Antibody mutations against a Flavobacteriales Arm DNA-binding domain-containing protein

The target is an Arm DNA-binding domain-containing protein from Flavobacteriales: MEIHKLNLLFIISRSRTNKQGLAPINCRLTYKEQRKQFATGLFIKPIHWQNSEQRAHPPNEENNFINTQVSLIQKALFTFYSSKIRNKI

The starting antibody Fv, numbered sequentially along each chain: VH: EVQLVESGGSVVQPGRALRLSCAASGITLSTGQLYWVRQAPGKGLEWLGVIYGYYNLIYYADSVKGRFTISRDNSKNTLYLQMNSLRIEDTAVYYCAKFNVFYEPFSLFSIVWGQGTTVTVSS VL: QSVLTQPRSVSGSPGQSVTISCTGTSSDVGDEDFVSWYQQHPGKAPKFMIYDDFPANSGVPDRFSGSKSGNTASLIISGLQAEDEADYYCSSDPDTEDPVFGGGTQLTVL

The predicted pose of the binder on its target:
Amino acid sequence: MEIHKLNLLFIISRSRTNKQGLAPINCRLTYKEQRKQFATGLFIKPIHWQNSEQRAHPPNEENNFINTQVSLIQKALFTFYSSKIRNKI
Amino acid sequence: EVQLVESGGSVVQPGRALRLSCAASGITLSTGQLYWVRQAPGKGLEWLGVIYGYYNLIYYADSVKGRFTISRDNSKNTLYLQMNSLRIEDTAVYYCAKFNVFYEPFSLFSIVWGQGTTVTVSS
Amino acid sequence: QSVLTQPRSVSGSPGQSVTISCTGTSSDVGDEDFVSWYQQHPGKAPKFMIYDDFPANSGVPDRFSGSKSGNTASLIISGLQAEDEADYYCSSDPDTEDPVFGGGTQLTVL
Repeated sequence: MEIHKLNLLFIISRSRTNKQGLAPINCRLTYKEQRKQFATGLFIKPIHWQNSEQRAHPPNEENNFINTQVSLIQKALFTFYSSKIRNKI
Repeated sequence: EVQLVESGGSVVQPGRALRLSCAASGITLSTGQLYWVRQAPGKGLEWLGVIYGYYNLIYYADSVKGRFTISRDNSKNTLYLQMNSLRIEDTAVYYCAKFNVFYEPFSLFSIVWGQGTTVTVSS
Repeated sequence: QSVLTQPRSVSGSPGQSVTISCTGTSSDVGDEDFVSWYQQHPGKAPKFMIYDDFPANSGVPDRFSGSKSGNTASLIISGLQAEDEADYYCSSDPDTEDPVFGGGTQLTVL
């Protein structure tokens, strides 16, 4: 049985930074060597994004909201792809 | 059950104002991407604007910018469209919609649409 | 304002495949831009079908799929059925200041 891992990367679209200094966050996923990307609907000041940690910093109300949503998206995607593996029939 | 229900559509004269409501049940409107869309009789769909609930980011289509205002009342779980200076070309069915990016319920991506409310602008 | 161009109409026979195109600029339909697809039967609200190339999970048959190449997004309907007769709209990414629907495509099943 081949093991296929879901890999997620949240990407800041810095070129799309708006007049309020907020840039959209996209999610790139890789599964079975195929890459897909979607808009999360989340926005962040680019200086607050720690790309190596894949999280917003420093802690504050806005950044805590972003980190909660990022975690929910991760959980949903991992659950969905785990279900596809177990329910392949 | 997740449901959006629009209301407030009526027949009005040009230059008048009208407020549409979109009441949500089974889903909160305090976060996420919330839209107004319209469709004139026999025509295609038109995005009117979006509110990103957490960010207070609101964008309007050029056709309605300055005349229409999107707002939300979290205590009533209701989205609003205030339409001022109505024109004959604003005659349409008006829909609200919510886009979801995360798993809910059993869907990675979903848009919940209301059934629409009709606005007719005529003299 | 951006323009997304769809054919006015497309037809096919039951059991066959049809493709509905949605053409824009590279800034509207390129690899980094998300395109969504909606089905609308007469007198009904639009139904969300496809986000980029992700299908809706439930209520959308797996015979519906999306793809992109260059500046063109495509909705592909295989195994065409009578109930697929409807209007179909593409849309650019609504998280910009100027999202747009395509003009719509009327699908007829002969």

All structures and outcomes are computed, not measured, with each effect judged by comparing how the predicted interfaces score.

1. Asparagine in place of light-chain Asp95 is predicted to strengthen binding greatly. The aspartate only grazes target Ala39 and Phe43, whereas asparagine rests on Ala39 and hydrogen bonds to the backbone of Ala39 and Thr40. An amide can donate hydrogen bonds as a carboxylate cannot, which probably suits this exposed backbone. Light-chain Asp93 also gains a bond to target Ala39, and light-chain Asp98 a salt bridge to target Arg16. This mutant becomes the parent sequence.

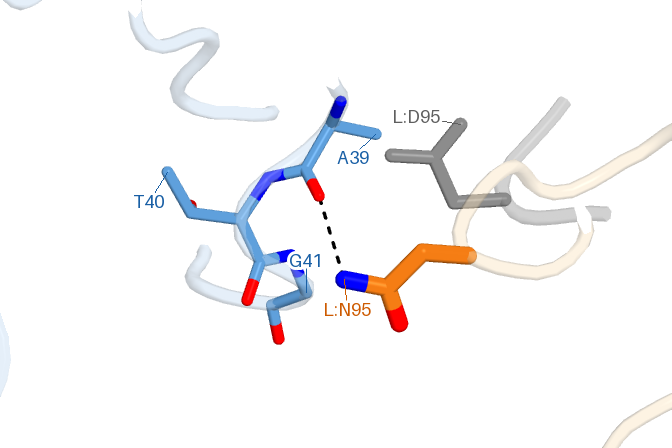
Light-chain Asp95 (old, gray) is overlaid on the pose with asparagine (new, orange), beside target Ala39, Thr40 and Gly41 (blue). In every panel, a dashed line is a polar contact in that particular model; the text counts only contacts that most of the models share.

2. With tyrosine in place of light-chain Asp53 and histidine in place of light-chain Asp98, predicted affinity decreases sharply. The tyrosine lies against target Lys36 without the former salt bridge, and the histidine gives up the bridge to target Arg16. Light-chain Asn95 also loses its bond to target Thr40. Lost charge pairing may contribute, but the two mutations cannot be judged separately.

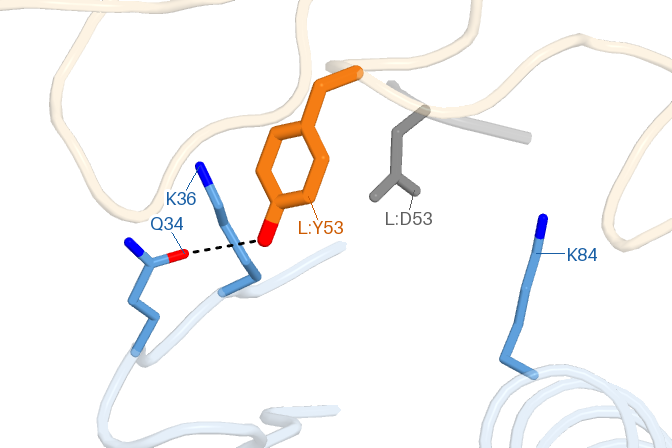
Tyrosine in place of light-chain Asp53, with target Gln34, Lys36 and Lys84.

3. Serine in place of light-chain Asn95 is inferior by the score. It keeps the packing and hydrogen bond at target Ala39 but loses the bond to Thr40. Contacts also shift elsewhere, but a plausible reading is that serine is too short to engage both backbone sites.

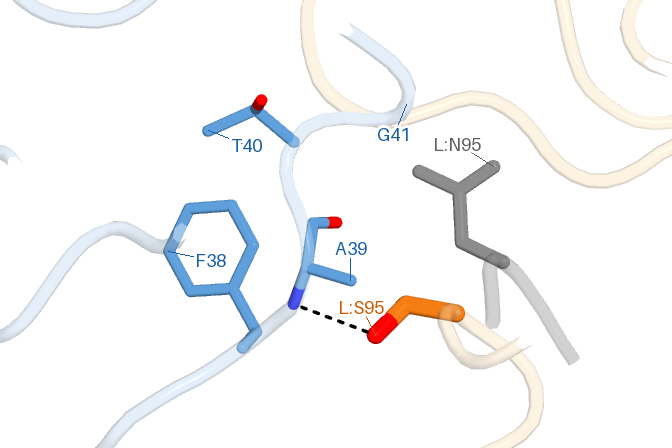
Serine in place of light-chain Asn95, with target Phe38 through Gly41.

4. Isoleucine in place of both heavy-chain Tyr59 and light-chain Thr96 is predicted to be harmful. The tyrosine hydrogen bonds to target Asn18 and the threonine brushes target Ala39, while neither isoleucine makes a lasting contact. Removing the tyrosine hydroxyl may matter, as may the accompanying loss of light-chain links to target Thr40 and Arg16.

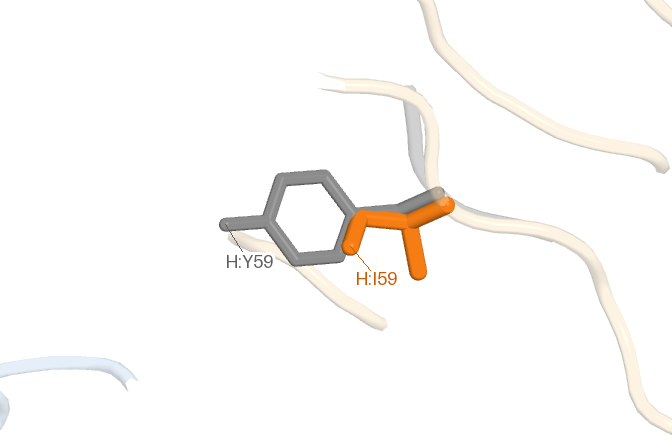
Isoleucine in place of heavy-chain Tyr59, overlaid, with no target residue near enough to draw.

5. Valine in place of light-chain Phe54 is predicted to weaken binding greatly. The phenyl ring sits against Leu77, Phe80 and Tyr81 on a target helix; valine merely skims target Lys36. Both side chains are hydrophobic, so this patch seems to need the reach or flat face of the ring.

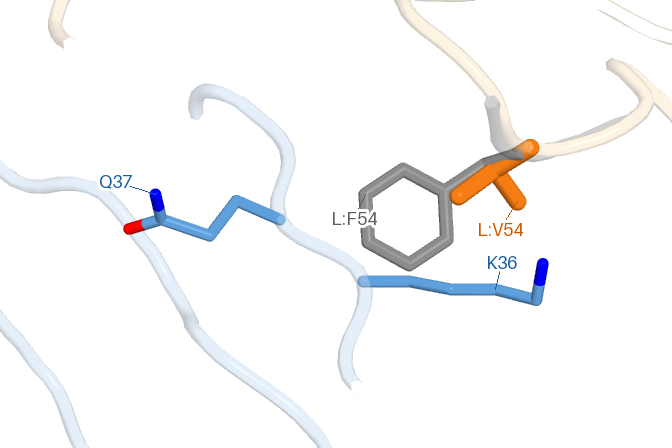
Valine in place of light-chain Phe54, overlaid, with target Lys36 and Gln37.

6. The mutant with serine in place of heavy-chain Leu57 is far inferior by the score. Leucine leans on target Phe43, whereas serine has only a glancing contact with target Asn18. Nearby, heavy-chain Tyr55 loses its packing on target Leu42 and its bond to the Phe43 backbone. Leucine may both cover a nonpolar surface and help seat its neighbor.

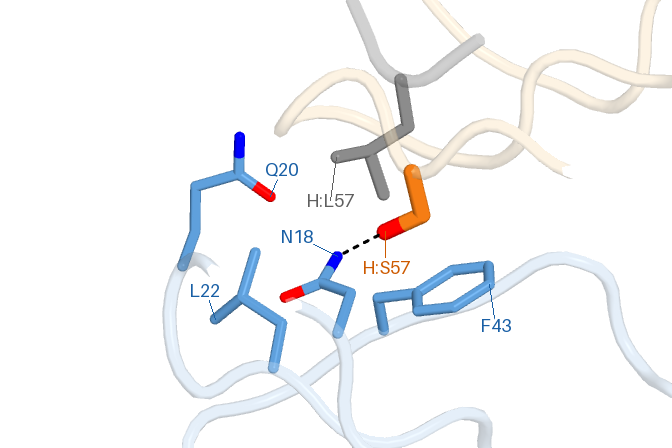
Serine in place of heavy-chain Leu57, with target Asn18, Gln20, Leu22 and Phe43.

7. With tyrosine in place of heavy-chain Leu57, predicted affinity decreases steeply. The ring meets target Gln20 and Leu22 instead of Phe43. Since a smaller and a larger residue both give up Phe43, shape appears to matter more here than bulk.

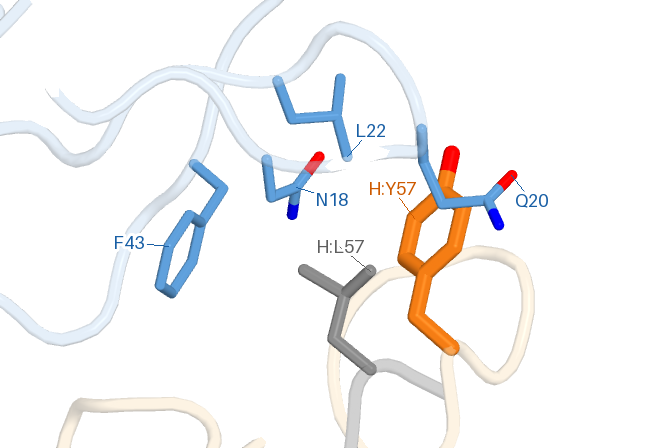
Tyrosine in place of heavy-chain Leu57, with target Asn18, Gln20, Leu22 and Phe43.

8. Tyrosine in place of light-chain Glu97, together with tryptophan in place of light-chain Asp98, is predicted to be very harmful. Both acids form salt bridges with target Arg16, which the tyrosine scarcely reaches; the tryptophan has no stable target contact. Light-chain Phe54 also slips off target Phe80 and Tyr81. The arginine seems to favor acidic partners, though each acid's share is unresolved.

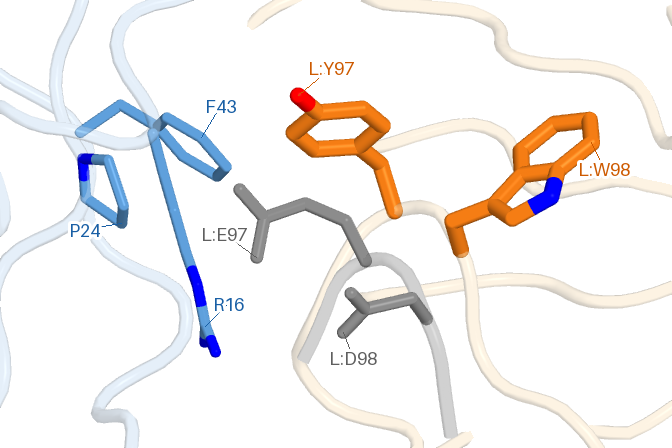
Tyrosine and tryptophan in place of light-chain Glu97 and Asp98, with target Arg16, Pro24 and Phe43.

9. Serine in place of heavy-chain Glu104 and tyrosine in place of light-chain Glu32 leave predicted affinity about unchanged. Neither residue at heavy-chain 104 holds onto the target. Light-chain 32 trades packing on target Arg35 and a backbone bond with Gln37 for a hydrogen bond to Asn26 and packing on Asn26 and Ala39. Gains may offset losses, and the parent sequence stays.

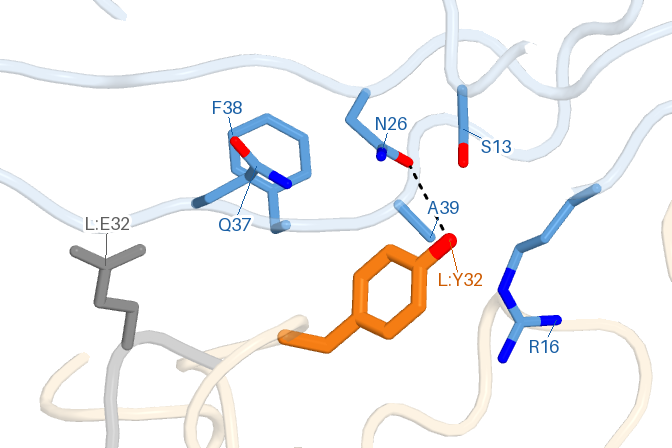
Tyrosine in place of light-chain Glu32, overlaid, with target residues including Asn26, Gln37 and Ala39.

10. With valine in place of heavy-chain Phe102 and asparagine in place of light-chain Asp33, predicted affinity increases. Valine keeps the contact with target Ile73 and exchanges Ala76 for Leu72, while heavy-chain Val101 gains target Thr40 and Ile73. The asparagine turns a faint contact with target Gln37 into a hydrogen bond. Either the repacking or the new bond could be responsible, and both mutations enter the parent sequence.

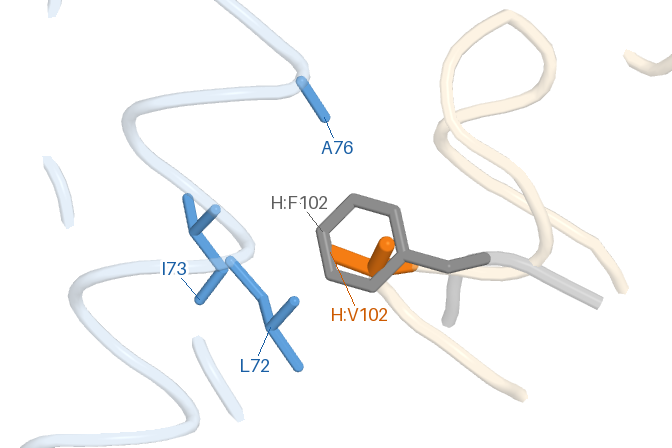
Valine in place of heavy-chain Phe102, with target Leu72, Ile73 and Ala76.

11. Phenylalanine in place of light-chain Pro55 and serine in place of light-chain Asn95 are together predicted to weaken binding. The ring reaches target Phe80, where proline has no steady contact, but serine again drops the bond to target Thr40. Light-chain Asn33 and Phe34 also lose their bonds to target Gln37. Serine alone is unfavorable in mutant 3, and the added packing apparently does not compensate.

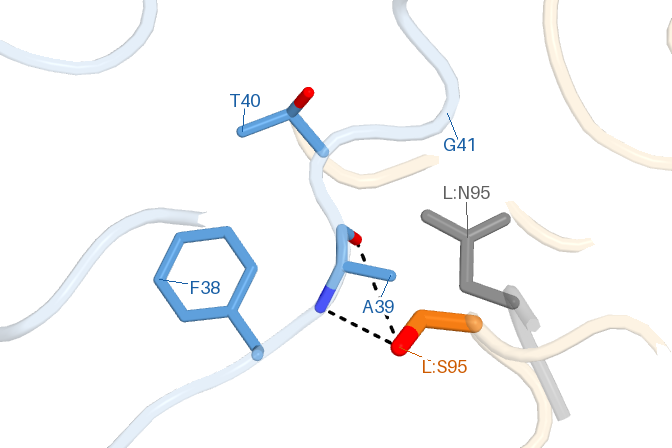
Serine in place of light-chain Asn95, with target Phe38, Ala39, Thr40 and Gly41.

12. Leucine in place of light-chain Asn95 is far inferior by the score. It still touches target Ala39 but cannot reproduce the hydrogen bonds to the Ala39 and Thr40 backbone, and bonds to target Asn18 and Gln37 disappear elsewhere. Leucine is close to asparagine in shape, which suggests that this site depends on the amide's chemistry.

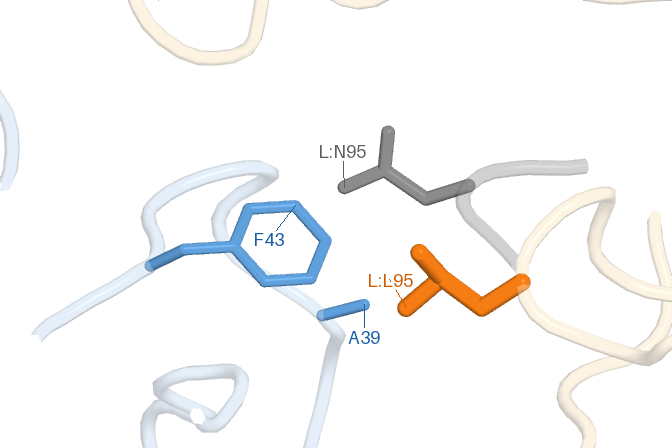
Leucine in place of light-chain Asn95, overlaid, with target Ala39 and Phe43.

13. Tyrosine in place of light-chain Glu32, paired with proline in place of light-chain Ala56, is predicted to be strongly harmful. Glutamate lies along target Arg35 and Lys36 and shares a backbone bond with Gln37; tyrosine only rests on Gln37. Light-chain 56 has no steady contact either way, yet the whole binder shifts. Because the tyrosine is tolerated in mutant 9, proline's backbone restriction is a suspect, but the backgrounds differ.

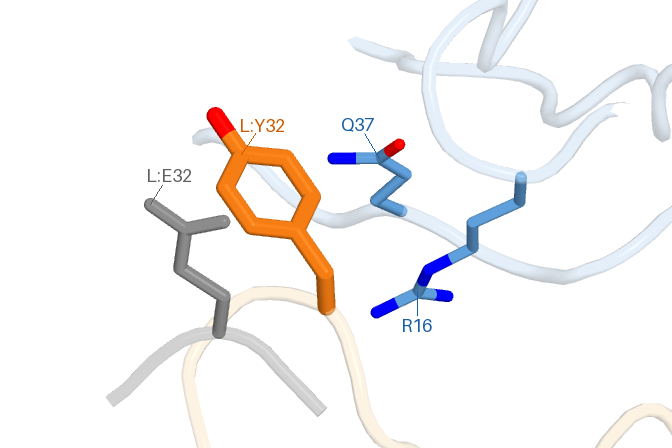
Tyrosine in place of light-chain Glu32, overlaid, with target Arg16 and Gln37.

14. With leucine in place of heavy-chain Tyr52 and tyrosine in place of light-chain Asp31, predicted affinity decreases greatly. Leucine retains target Phe43 but loses Gly41, and the new tyrosine reaches target Arg35 from a previously idle position. Despite some gains elsewhere, heavy-chain Tyr55 leaves target Leu42, and light-chain Glu32 and Asn33 lose their bonds to target Gln37. Either mutation could be at fault.

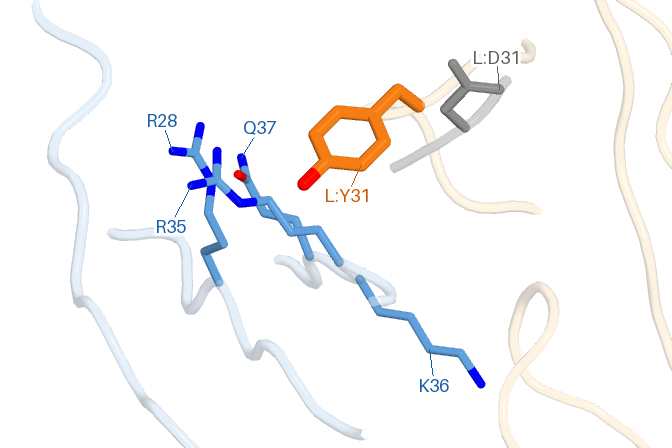
Tyrosine in place of light-chain Asp31, with target Arg28, Arg35, Lys36 and Gln37.

15. Leucine in place of heavy-chain Tyr52 and asparagine in place of heavy-chain Leu57 are predicted to weaken binding severely. The new leucine again misses target Gly41, and asparagine abandons target Phe43 for slight contact with Gln20 and Leu22. Heavy-chain Tyr55 loses both Leu42 and Phe43 of the target. These three heavy-chain positions probably work as a unit.

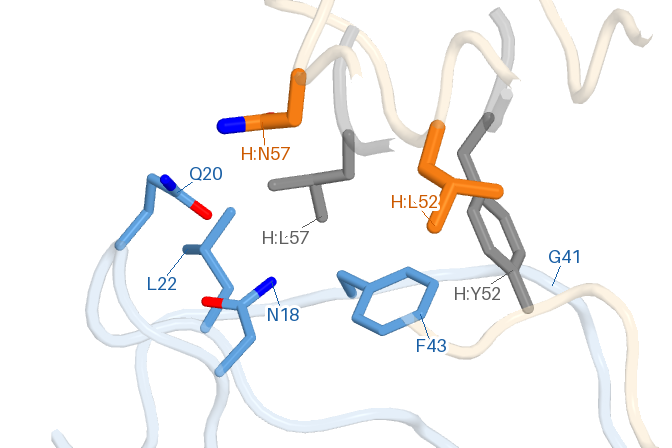
Leucine and asparagine in place of heavy-chain Tyr52 and Leu57, with target residues including Leu22, Gly41 and Phe43.

16. The mutant with glutamate in place of heavy-chain Ile111 and proline in place of light-chain Asp53 is superior by the score. Heavy-chain 111 makes no lasting contact before or after. Proline lies against target Lys36, which loses its salt bridges to light-chain Asp52 and Asp53 but bonds to the backbone of light-chain Asp31. Heavy-chain Leu57 and Phe106 gain target Leu22 and Lys75, respectively, while light-chain Asn33 loses its bond to target Gln37. These mixed changes do not clearly explain the result. Both mutations join the parent sequence.

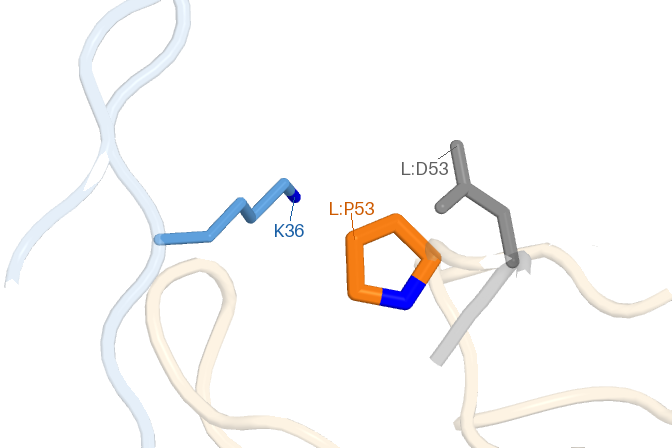
Proline in place of light-chain Asp53, with target Lys36.

17. Aspartate in place of heavy-chain Thr31 is predicted to be harmless, with no clear gain. Threonine's contact with target Phe65 disappears, while heavy-chain Val102 and Leu108 pick up target Ala76 and Phe80, respectively. The lost contact seems dispensable or compensated. The parent sequence keeps threonine.

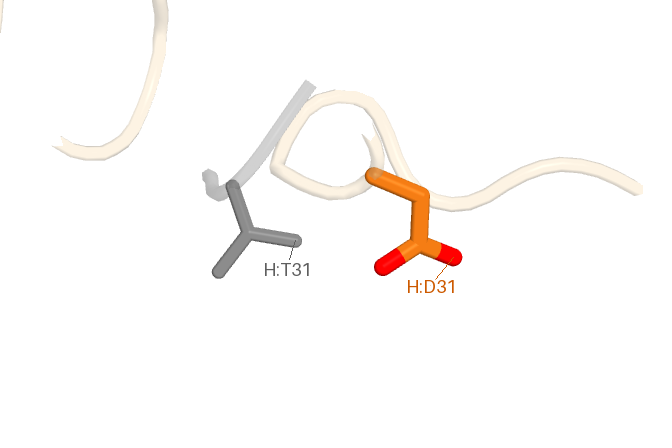
Aspartate in place of heavy-chain Thr31, overlaid, with no target residue near enough to draw.

18. Histidine in place of both heavy-chain Leu57 and heavy-chain Leu108 is predicted to be very harmful. The first leucine covers target Leu22 and Phe43, and the second covers target Ala76 and Leu77. The mutant cannot be placed reliably on the target, so its contacts are unknown. Polar rings plausibly fit these nonpolar patches poorly, though neither mutation is tested alone.

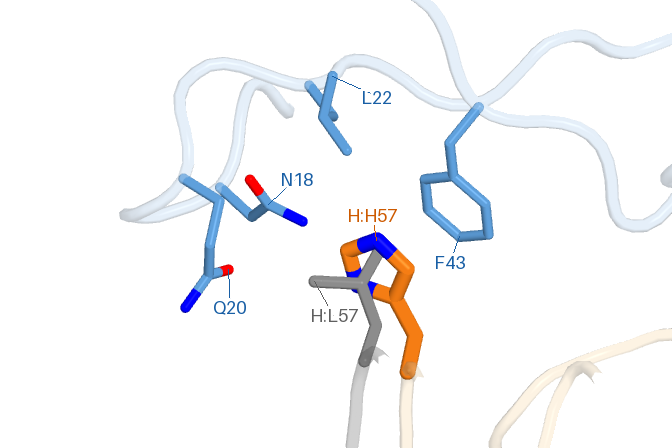
Histidine in place of heavy-chain Leu57, with target Asn18, Gln20, Leu22 and Phe43.

The best design is mutant 16, which has a confidently predicted interface and is far superior to the start by the score. It carries forward heavy-chain Val102 and Glu111 and light-chain Asn33, Pro53 and Asn95.

Its sequence is: VH: EVQLVESGGSVVQPGRALRLSCAASGITLSTGQLYWVRQAPGKGLEWLGVIYGYYNLIYYADSVKGRFTISRDNSKNTLYLQMNSLRIEDTAVYYCAKFNVVYEPFSLFSEVWGQGTTVTVSS VL: QSVLTQPRSVSGSPGQSVTISCTGTSSDVGDENFVSWYQQHPGKAPKFMIYDPFPANSGVPDRFSGSKSGNTASLIISGLQAEDEADYYCSSDPNTEDPVFGGGTQLTVL

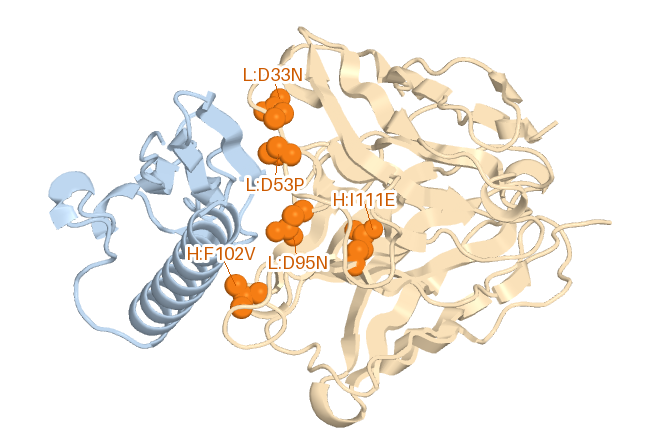
The final complex, with the target pale blue, the binder pale orange and side chains that differ from the start as orange spheres.

The predictions favor a binder that hydrogen bonds to the target backbone at Ala39 and Thr40. Asparagine at light-chain 95 does this better than aspartate, serine or leucine. Nearby, they favor keeping the acidic pair at light-chain 97 and 98 opposite target Arg16, whereas a salt bridge to target Lys36 appears optional.

They also favor well-fitted nonpolar side chains. Target Phe43 is best served by leucine at heavy-chain 57, alongside heavy-chain Tyr52 and Tyr55. The target helix from Ile73 to Tyr81 takes an aromatic ring at light-chain 54, with further packing from heavy-chain Val101, Val102, Phe106 and Leu108. The changes to avoid are shrinking that ring, putting polar or bulky residues at heavy-chain 57, replacing the acidic pair with aromatics, and giving up the amide at light-chain 95.